# Editing a minibinder against a MarR family regulator

The target is a MarR family transcriptional regulator from Desulfovibrionaceae.

Target sequence: MNATPPTADDLRPFPLRESLGFLLVRTALRLRLLGNTLLQEAGVDITVDQWGILNLLWEADGQTPVELARRADKDKPNVTRLLKILEDKGLVSREPDPADRRSHRIRLTEAGTSLKDQLLDLGVTCLERACQGLSRQEIATLKQLLNRVYANVS

Starting binder sequence: GREERVRRARGAREFAEKHLAEEPWIVEFARDSDLAVNQSDDAQAQSEILRNDLLFVGMQARYVAAQRGE

Co-folded model of the target and the binder:
């Protein structure tokens, strides 16, 4: 029995296993799982979600929760909860914003700052595993294509 | 809302497990989704993972059922 897939829509290709949308979602899901596995194996007591917040602070310390939420593409209550977890782990602290006493800026502690090099190394390990067997040119092309797709949906 | 979406995602996964046992790639995706939700402390990420699980696992299960005349 040869069932003809839905026609006239190149944006919904079959089989599903090979569709661009599914490939993007399943790959991102596996990268999340790998990141958590590598953190666990290294004995680093954070999640990939917490890692994402720390990355933003390593790039620019002293951001407000609103700025972090915007940059992480997360809602503020969600970011506030992640920051509380990081604070309880001693990786960040809050200080009053000198420009607005009703808001806070988030600072890395010495412990939070010291994780940067180890987590950069773990990130390289994650990417080396994910890109195993890909050439330098293939990796560069993949990045270019993903950026083009991202721009089209932004 | 969210409680209902979690309930629907669980139902879609159970349907997929019953009808897609011979399609390991989609069963693996459903299992990966469950693991990722359990590991996450980000409610927004959990909701997105569950929504994608419902979408793709449900699409494949219905496609397979249709091929079998179910």
């Amino acid at each position: 029995m040869n069932a003809t897939p839905p026609t006239a829509d190149d944006l919904r290709p079959f089989p599903l296993r090979e569709s661009l949308g599914f490939l993007l979602v399943r790959t991102a899901l596996r990268l999340r799982l790998l990141g958590n596995t590598l953190l666990q194996e290294a004995g680093v007591d954070i999640t990939v979600d917490q890692w994402g917040i720390l990355n933003l602070l390593w790039e620019a310390d002293g951001q407000t929760p609103v700025e972090l939420a915007r940059r992480a593409d997360k809602d503020k209550p969600n970011v506030t909860r992640l920051l509380k977890i990081l604070e309880d782990k001693g990786l960040v602290s809050r200080e009053p914003d000198p420009a607005d006493r009703r808001s806070h800026r988030i600072r890395l502690t010495e412990a939070g700052t010291s994780l940067k090099d180890q987590l950069l190394d773990l990130g390289v390990t994650c990417l080396e595993r994910a890109c195993q067997g890909l050439s330098r040119q293939e990796i560069a092309t993949l990045k270019q294509l993903l950026n083009r797709v991202y721009a089209n949906v932004s | 809302g969210r409680e209902e979406r979690v309930r629907r995602a669980r139902g879609a996964r159970e349907f997929a497990e019953k009808h897609l046992a011979e399609e390991p790639w989609i069963v693996e995706f459903a299992r990966d989704s469950d693991l990722a939700v359990n590991q996450s402390d980000d409610a927004q990420a959990q909701s997105e993972i569950l929504r994608n699980d419902l979408l793709f696992v449900g699409m494949q299960a219905r496609y397979v059922a249709a091929q079998r005349g179910e």

Every structure and binding outcome here comes from computation, not experiment.

## 1. S40G/Q44M

The starting design is the current lead. Its S40 hydrogen-bonds to target D49, and its Q44 to the backbone of target D73 and D75. Is predicted binding weaker or stronger with S40G/Q44M?

Much weaker. Both new residues only graze the target, and neighboring binder residues lose contacts with target N78 and I85. Neither new side chain can replace the old hydrogen bonds, a likely cause.

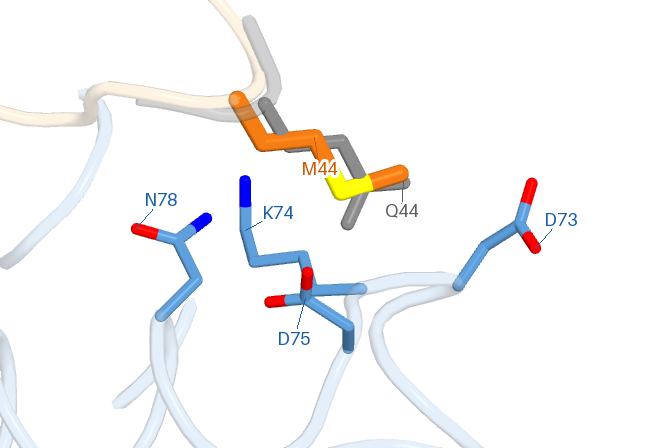
Q44M is shown with target D73, K74, D75 and N78, with the old side chain gray, the new one orange and target residues blue. Each close-up shows one of several predicted models, with close polar atoms joined by dashes; a bond that most other predictions lack is treated as absent in the text.

## 2. E28Q/D41M

Binder E28 forms a salt bridge with target R30, while binder D41 hydrogen-bonds to target T47 and Q50. How does binding shift, if at all, with E28Q/D41M?

It is predicted to shift sharply downward. The binder cannot be placed reliably, so its new contacts are unknown. Removing both carboxylates plausibly loosens separate polar anchors.

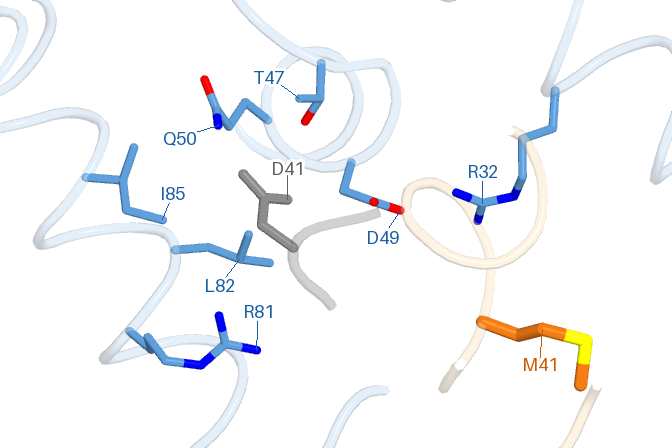
D41M is laid onto the earlier design's pose beside target T47, D49, Q50 and I85.

## 3. E28Q/S33M

Binder E28 pairs with target R30, and binder S33 only brushes target L29. Is E28Q/S33M expected to increase affinity?

No, a large decrease is expected. M33 now rests against target L29, but Q28 hardly reaches target R30, and binder I26 and I49 lose their hydrophobic contacts. The added packing apparently cannot offset these losses.

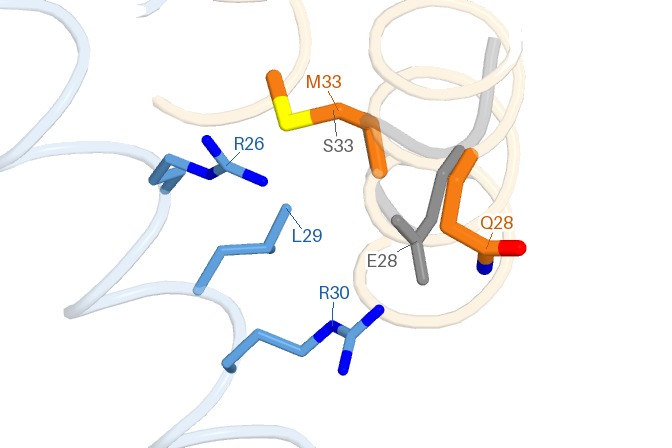
E28Q/S33M is shown with target R26, L29 and R30.

## 4. D41K/I49E

Binder D41 hydrogen-bonds to target T47 and Q50 despite lying near the like charge of target D49. Binder I49 leans on target L29. Does D41K/I49E make the binder less sticky?

Yes, far less sticky in the prediction, with no dependable binding position. Lysine might seem suited to a nearby acid, but it cannot accept hydrogen bonds as aspartate does. Placing glutamate against a leucine could also be costly.

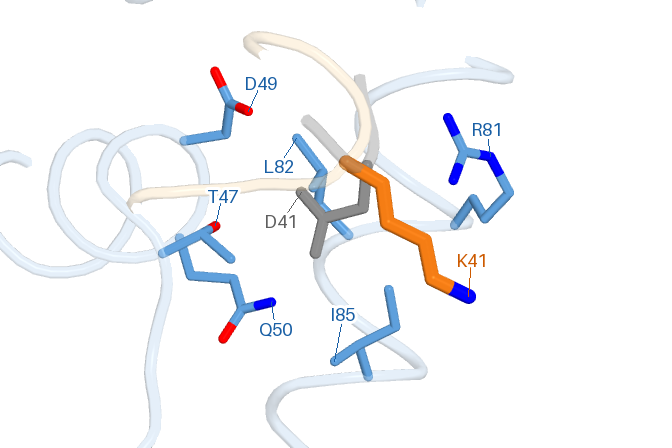
D41K is overlaid on the earlier design's pose near target T47, D49, Q50 and R81.

## 5. W25F/A43P

Binder W25 lies against target L16, R17 and F22, and the backbone of binder A43 hydrogen-bonds to target N78. Is W25F/A43P better, worse or a tie?

A predicted tie, so neither edit is kept. F25 touches the same residues, suggesting that a smaller aromatic ring suffices. P43 trades the hydrogen bond for contact with target R81.

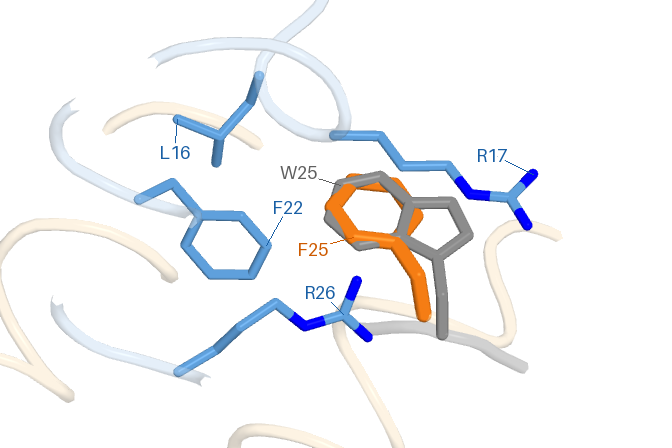
W25F is shown with target L16, R17, F22 and R26.

## 6. E28M

E28, on the binder's second helix, lies along target R30 and pairs with its charge. Would the E28M variant bind better or worse than the current lead?

Far worse, by prediction, and no trustworthy complex emerges. This lone edit shows that the position matters. Methionine offers length without charge, so the missing salt bridge is the likely reason.

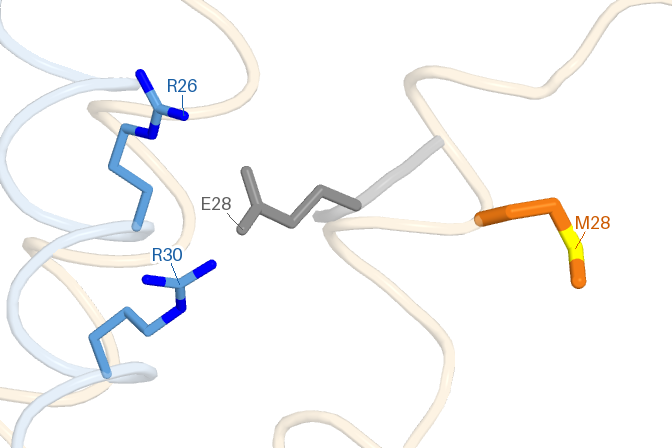
E28M is laid onto the earlier design's pose beside target R26 and R30.

## 7. W25D/N52T

Binder W25 covers target L16, R17 and F22, and binder N52 touches target V25. Does W25D/N52T make modelled binding weaker or stronger?

Much weaker. D25 gains salt bridges with target R17 and R26 but gives up L16 and F22, while T52 still meets target V25. Charge pairs may be a poor substitute for aromatic packing here, although N52T could share the blame.

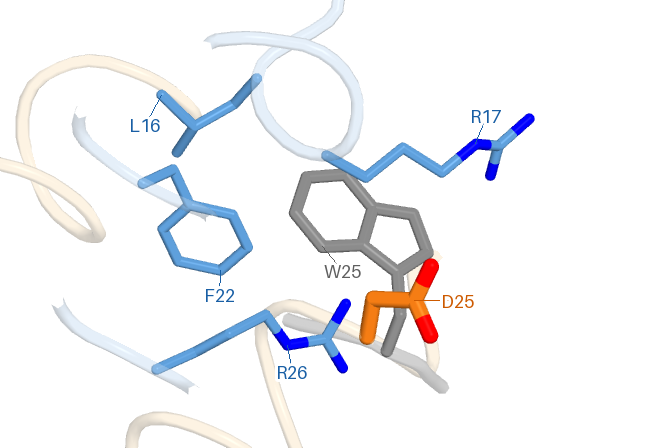
W25D appears with target L16, R17, F22 and R26.

## 8. S33V

Binder S33, in the second helix, makes only glancing contact with target L29. Which way, if any, does S33V move predicted binding?

Downward. Valine still only skims target L29, while binder E28 loses its salt bridge to target R30 and binder I26 leaves target F22. The branched side chain may nudge the helix out of position.

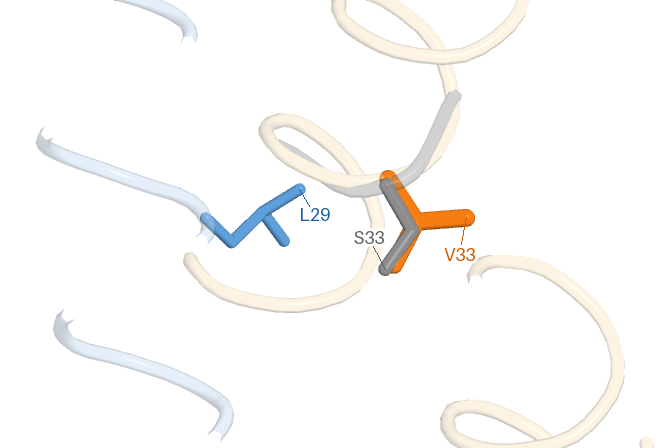
S33V is shown beside target L29.

## 9. E28Y/F56Y

Binder E28 pairs with target R30, and F56, on the binder's third helix, nestles against target L16, F22 and V25. Should E28Y/F56Y raise affinity?

No, a steep drop is expected, and the binder's placement becomes uncertain. Losing the acid could suffice, as E28M suggests. A hydroxyl in the hydrophobic patch might also hurt, but F56Y is not tested alone.

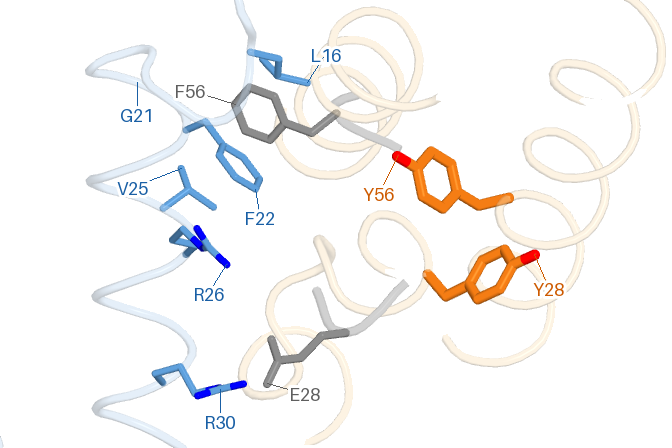
E28Y/F56Y is overlaid on the earlier design's pose with target L16, F22, V25, R26 and R30.

## 10. S40H/Q60L

Binder S40 hydrogen-bonds to target D49 from a loop, while binder Q60 scarcely reaches target L16. Does the binder lose stickiness with S40H/Q60L?

Yes, it is predicted to lose a great deal. With no reliable bound structure, contacts cannot say which edit is responsible, though S40 has the more definite interaction to lose.

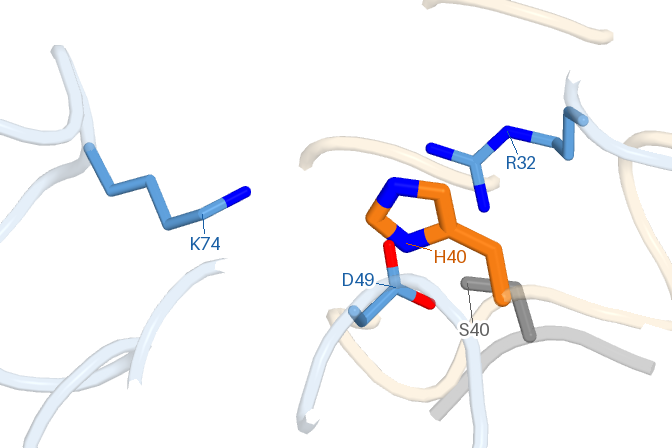
S40H is laid onto the earlier design's pose near target R32, D49 and K74.

## 11. F29R/S40H

Binder F29 sits among target F22, V25, R26 and L29, and binder S40 bonds to target D49. Does F29R/S40H count as better, worse or tied?

Far worse in the computation, which finds no convincing arrangement. Arginine would bring positive charge into a largely hydrophobic patch beside target R26. That looks unfavorable, but its effect cannot be separated from that of S40H.

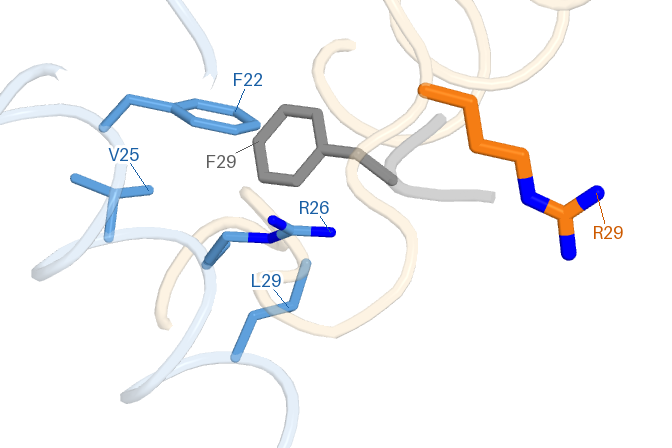
F29R is overlaid on the earlier design's pose among target F22, V25, R26 and L29.

## 12. S40H

Binder S40 meets target D49 just after the binder's second helix ends. Would S40H alone bind better or worse than the current lead?

Much worse, the prediction says, again without a credible placement. This edit could therefore account for both preceding results. Since the glycine variant also fares poorly, the site probably favors a side chain that is both small and able to hydrogen-bond.

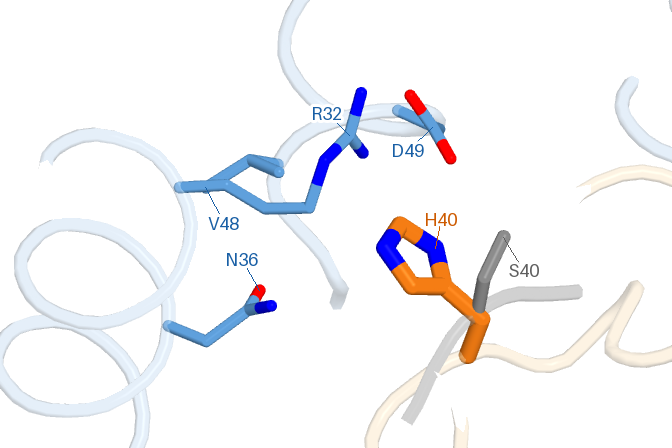
S40H is shown with target R32, N36, V48 and D49.

## 13. A43D/V64E

Binder A43 opens the third helix, its backbone hydrogen-bonded to target N78. Binder V64 has no consistent contact with the target. Is binding weaker or stronger with A43D/V64E?

It is predicted to be stronger, and this variant becomes the current lead. D43 keeps the backbone bond and adds a salt bridge to target R81, while binder Q44 gains contact with target K74. E64 makes no lasting contact. The new charge pair is a plausible cause, but neither edit is tested separately.

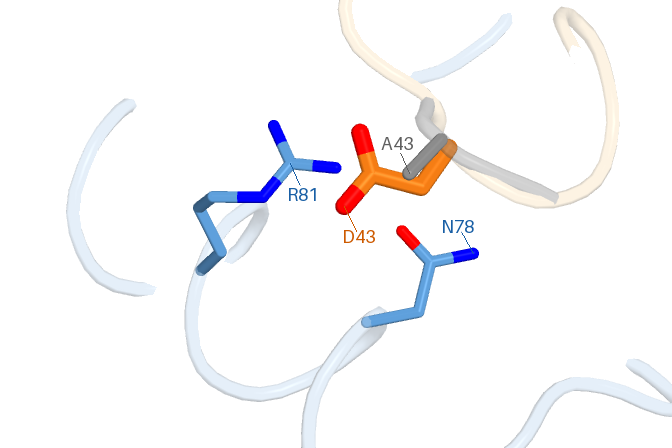
A43D is shown with target N78 and R81.

## 14. D53L

Binder D53 lies in the third helix without any persistent target contact. Does D53L shift binding at all?

Yes, modelled binding shifts upward, and D53L joins the current lead. L53 does not engage the target either, so contacts leave the gain unexplained. Leucine favors helices more than aspartate does and might steady the binder's fold.

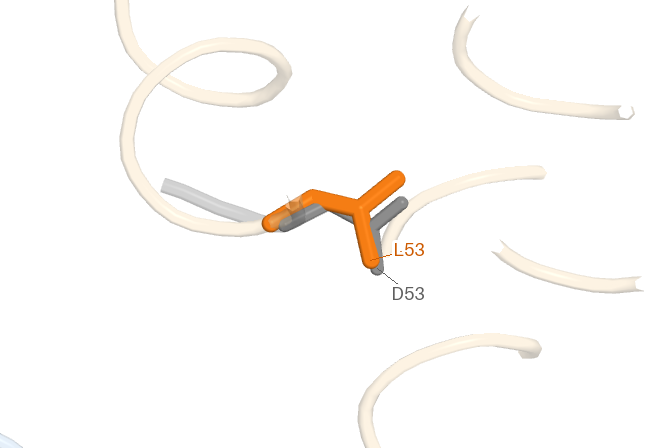
D53L is shown with no target residue close enough to draw.

## 15. W25F

In the current lead, W25 still rests on target L16, R17 and F22. Is higher affinity expected from W25F alone?

No, essentially no change is expected, and tryptophan stays. F25 keeps the same partners, although binder M59 slips off target L16 and binder E28 loses its packing against target R30. As in trial 5, either aromatic ring seems adequate.

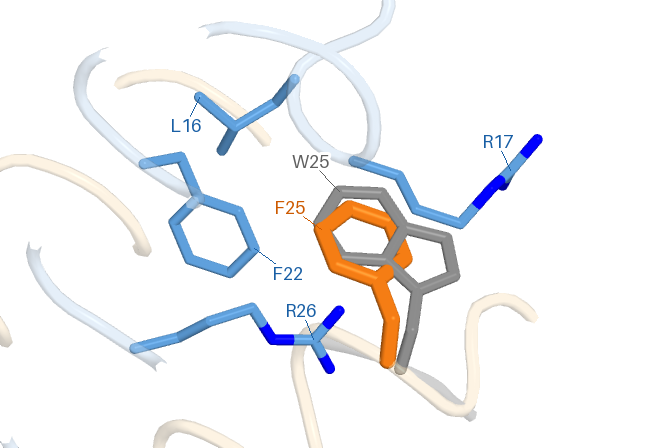
W25F appears beside target L16, R17, F22 and R26.

## 16. L35M/M59Y

Binder L35 touches target L33, and binder M59 lies against target F14 and L16. Is the L35M/M59Y variant less sticky?

No, it is computed to be about equally sticky, and it is not carried forward. M35 retains target L33, Y59 exchanges target F14 for L11 while keeping L16, and binder Y63 reaches target P13. These positions appear to tolerate other large, mostly hydrophobic side chains.

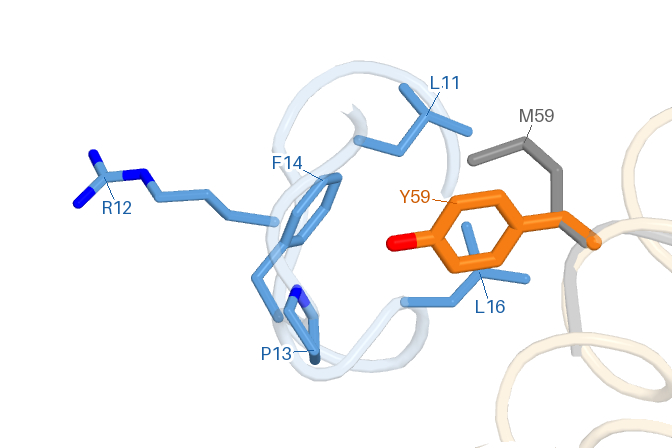
M59Y is shown with target L11, R12, P13, F14 and L16.

## 17. D42E/A45P

Binder D42 forms a salt bridge with target K74 and a hydrogen bond with target N78, close to target D49. Binder A45 grazes target R32 and D49. Better, worse or a tie for D42E/A45P?

Far worse by prediction, with the bound arrangement unresolved. Glutamate keeps the charge but may be too long for this polar network, and proline may distort the start of the third helix. Either could be responsible.

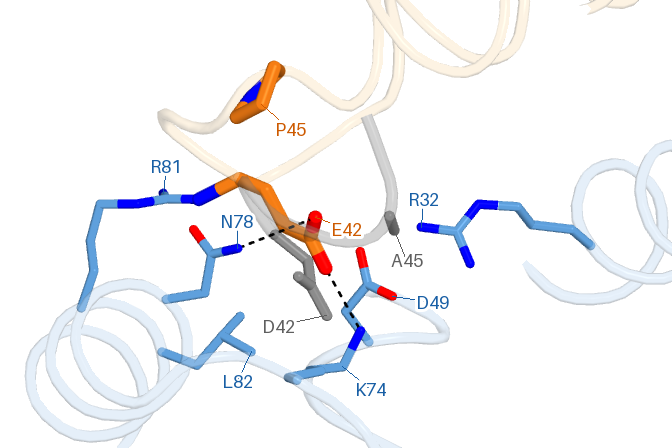
D42E/A45P is shown with target R32, D49, K74 and N78.

## 18. I49V

Binder I49 reaches from the third helix to target L29 and R32. Would the I49V variant bind better or worse than the current lead?

Neither: predicted binding is about the same, so isoleucine remains. The shorter valine keeps target L29 and loses R32, suggesting that the latter contact adds little.

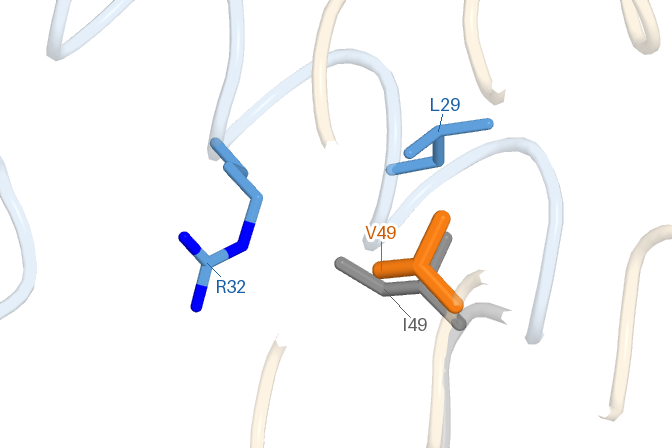
I49V is shown with target L29 and R32.

## 19. L35M/D42R

Binder L35 rests on target L33, while binder D42 engages target K74 and N78 next to target D49. Weaker or stronger with L35M/D42R?

Predicted binding is far weaker, and the binder has no well-defined position. L35M is tolerated in trial 16, so suspicion falls on D42R. Arginine could attract target D49, but it is bulky and would replace the salt bridge to target K74 with repulsion.

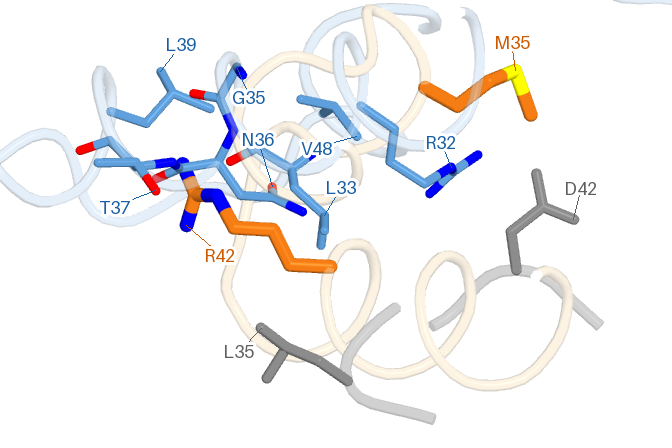
L35M/D42R is laid onto the earlier design's pose with target R32, L33, N36 and V48.

## The resulting design

The best design overall is the lead from trial 14, carrying A43D/D53L/V64E. It is predicted to bind far better than the starting design, and its interface is modelled with confidence.

Final binder sequence: GREERVRRARGAREFAEKHLAEEPWIVEFARDSDLAVNQSDDDQAQSEILRNLLLFVGMQARYEAAQRGE

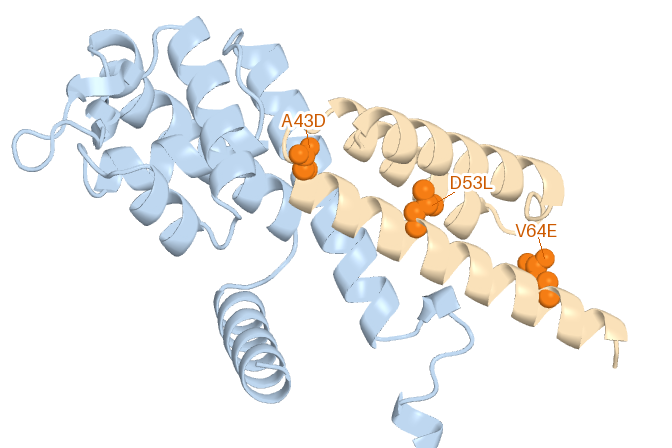
The whole final complex shows the target in pale blue and the binder in pale orange, with the side chains changed by A43D/D53L/V64E as orange spheres.

## What does this target want from a binder?

The predictions favor hydrophobic cover for target L16, F22, V25 and L29, supplied by binder W25, F29, F56 and I49. Phenylalanine serves equally at binder position 25 and valine at 49, while L35M/M59Y is tolerated. Alongside this patch, binder E28 and D32 pair with target R30, and E28 also reaches target R26 in the final design. Every variant lacking the acid at position 28 fares far worse.

Around the binder's loop, the predictions favor short polar and acidic side chains: S40 for target D49, D41 for target T47 and Q50, and D42 for target K74 and N78. Binder Q44 extends this network to the target's backbone. An aspartate at binder position 43, facing target R81, is favored in combination with V64E, and leucine at 53 helps without steady target contact.

The predictions argue directly against E28M, S33V and S40H. From paired edits, and so less certainly, they also discourage putting charges at binder positions 25, 29 or 49, reversing the charge at 41 or 42, and stripping hydrogen-bonding side chains from the loop region.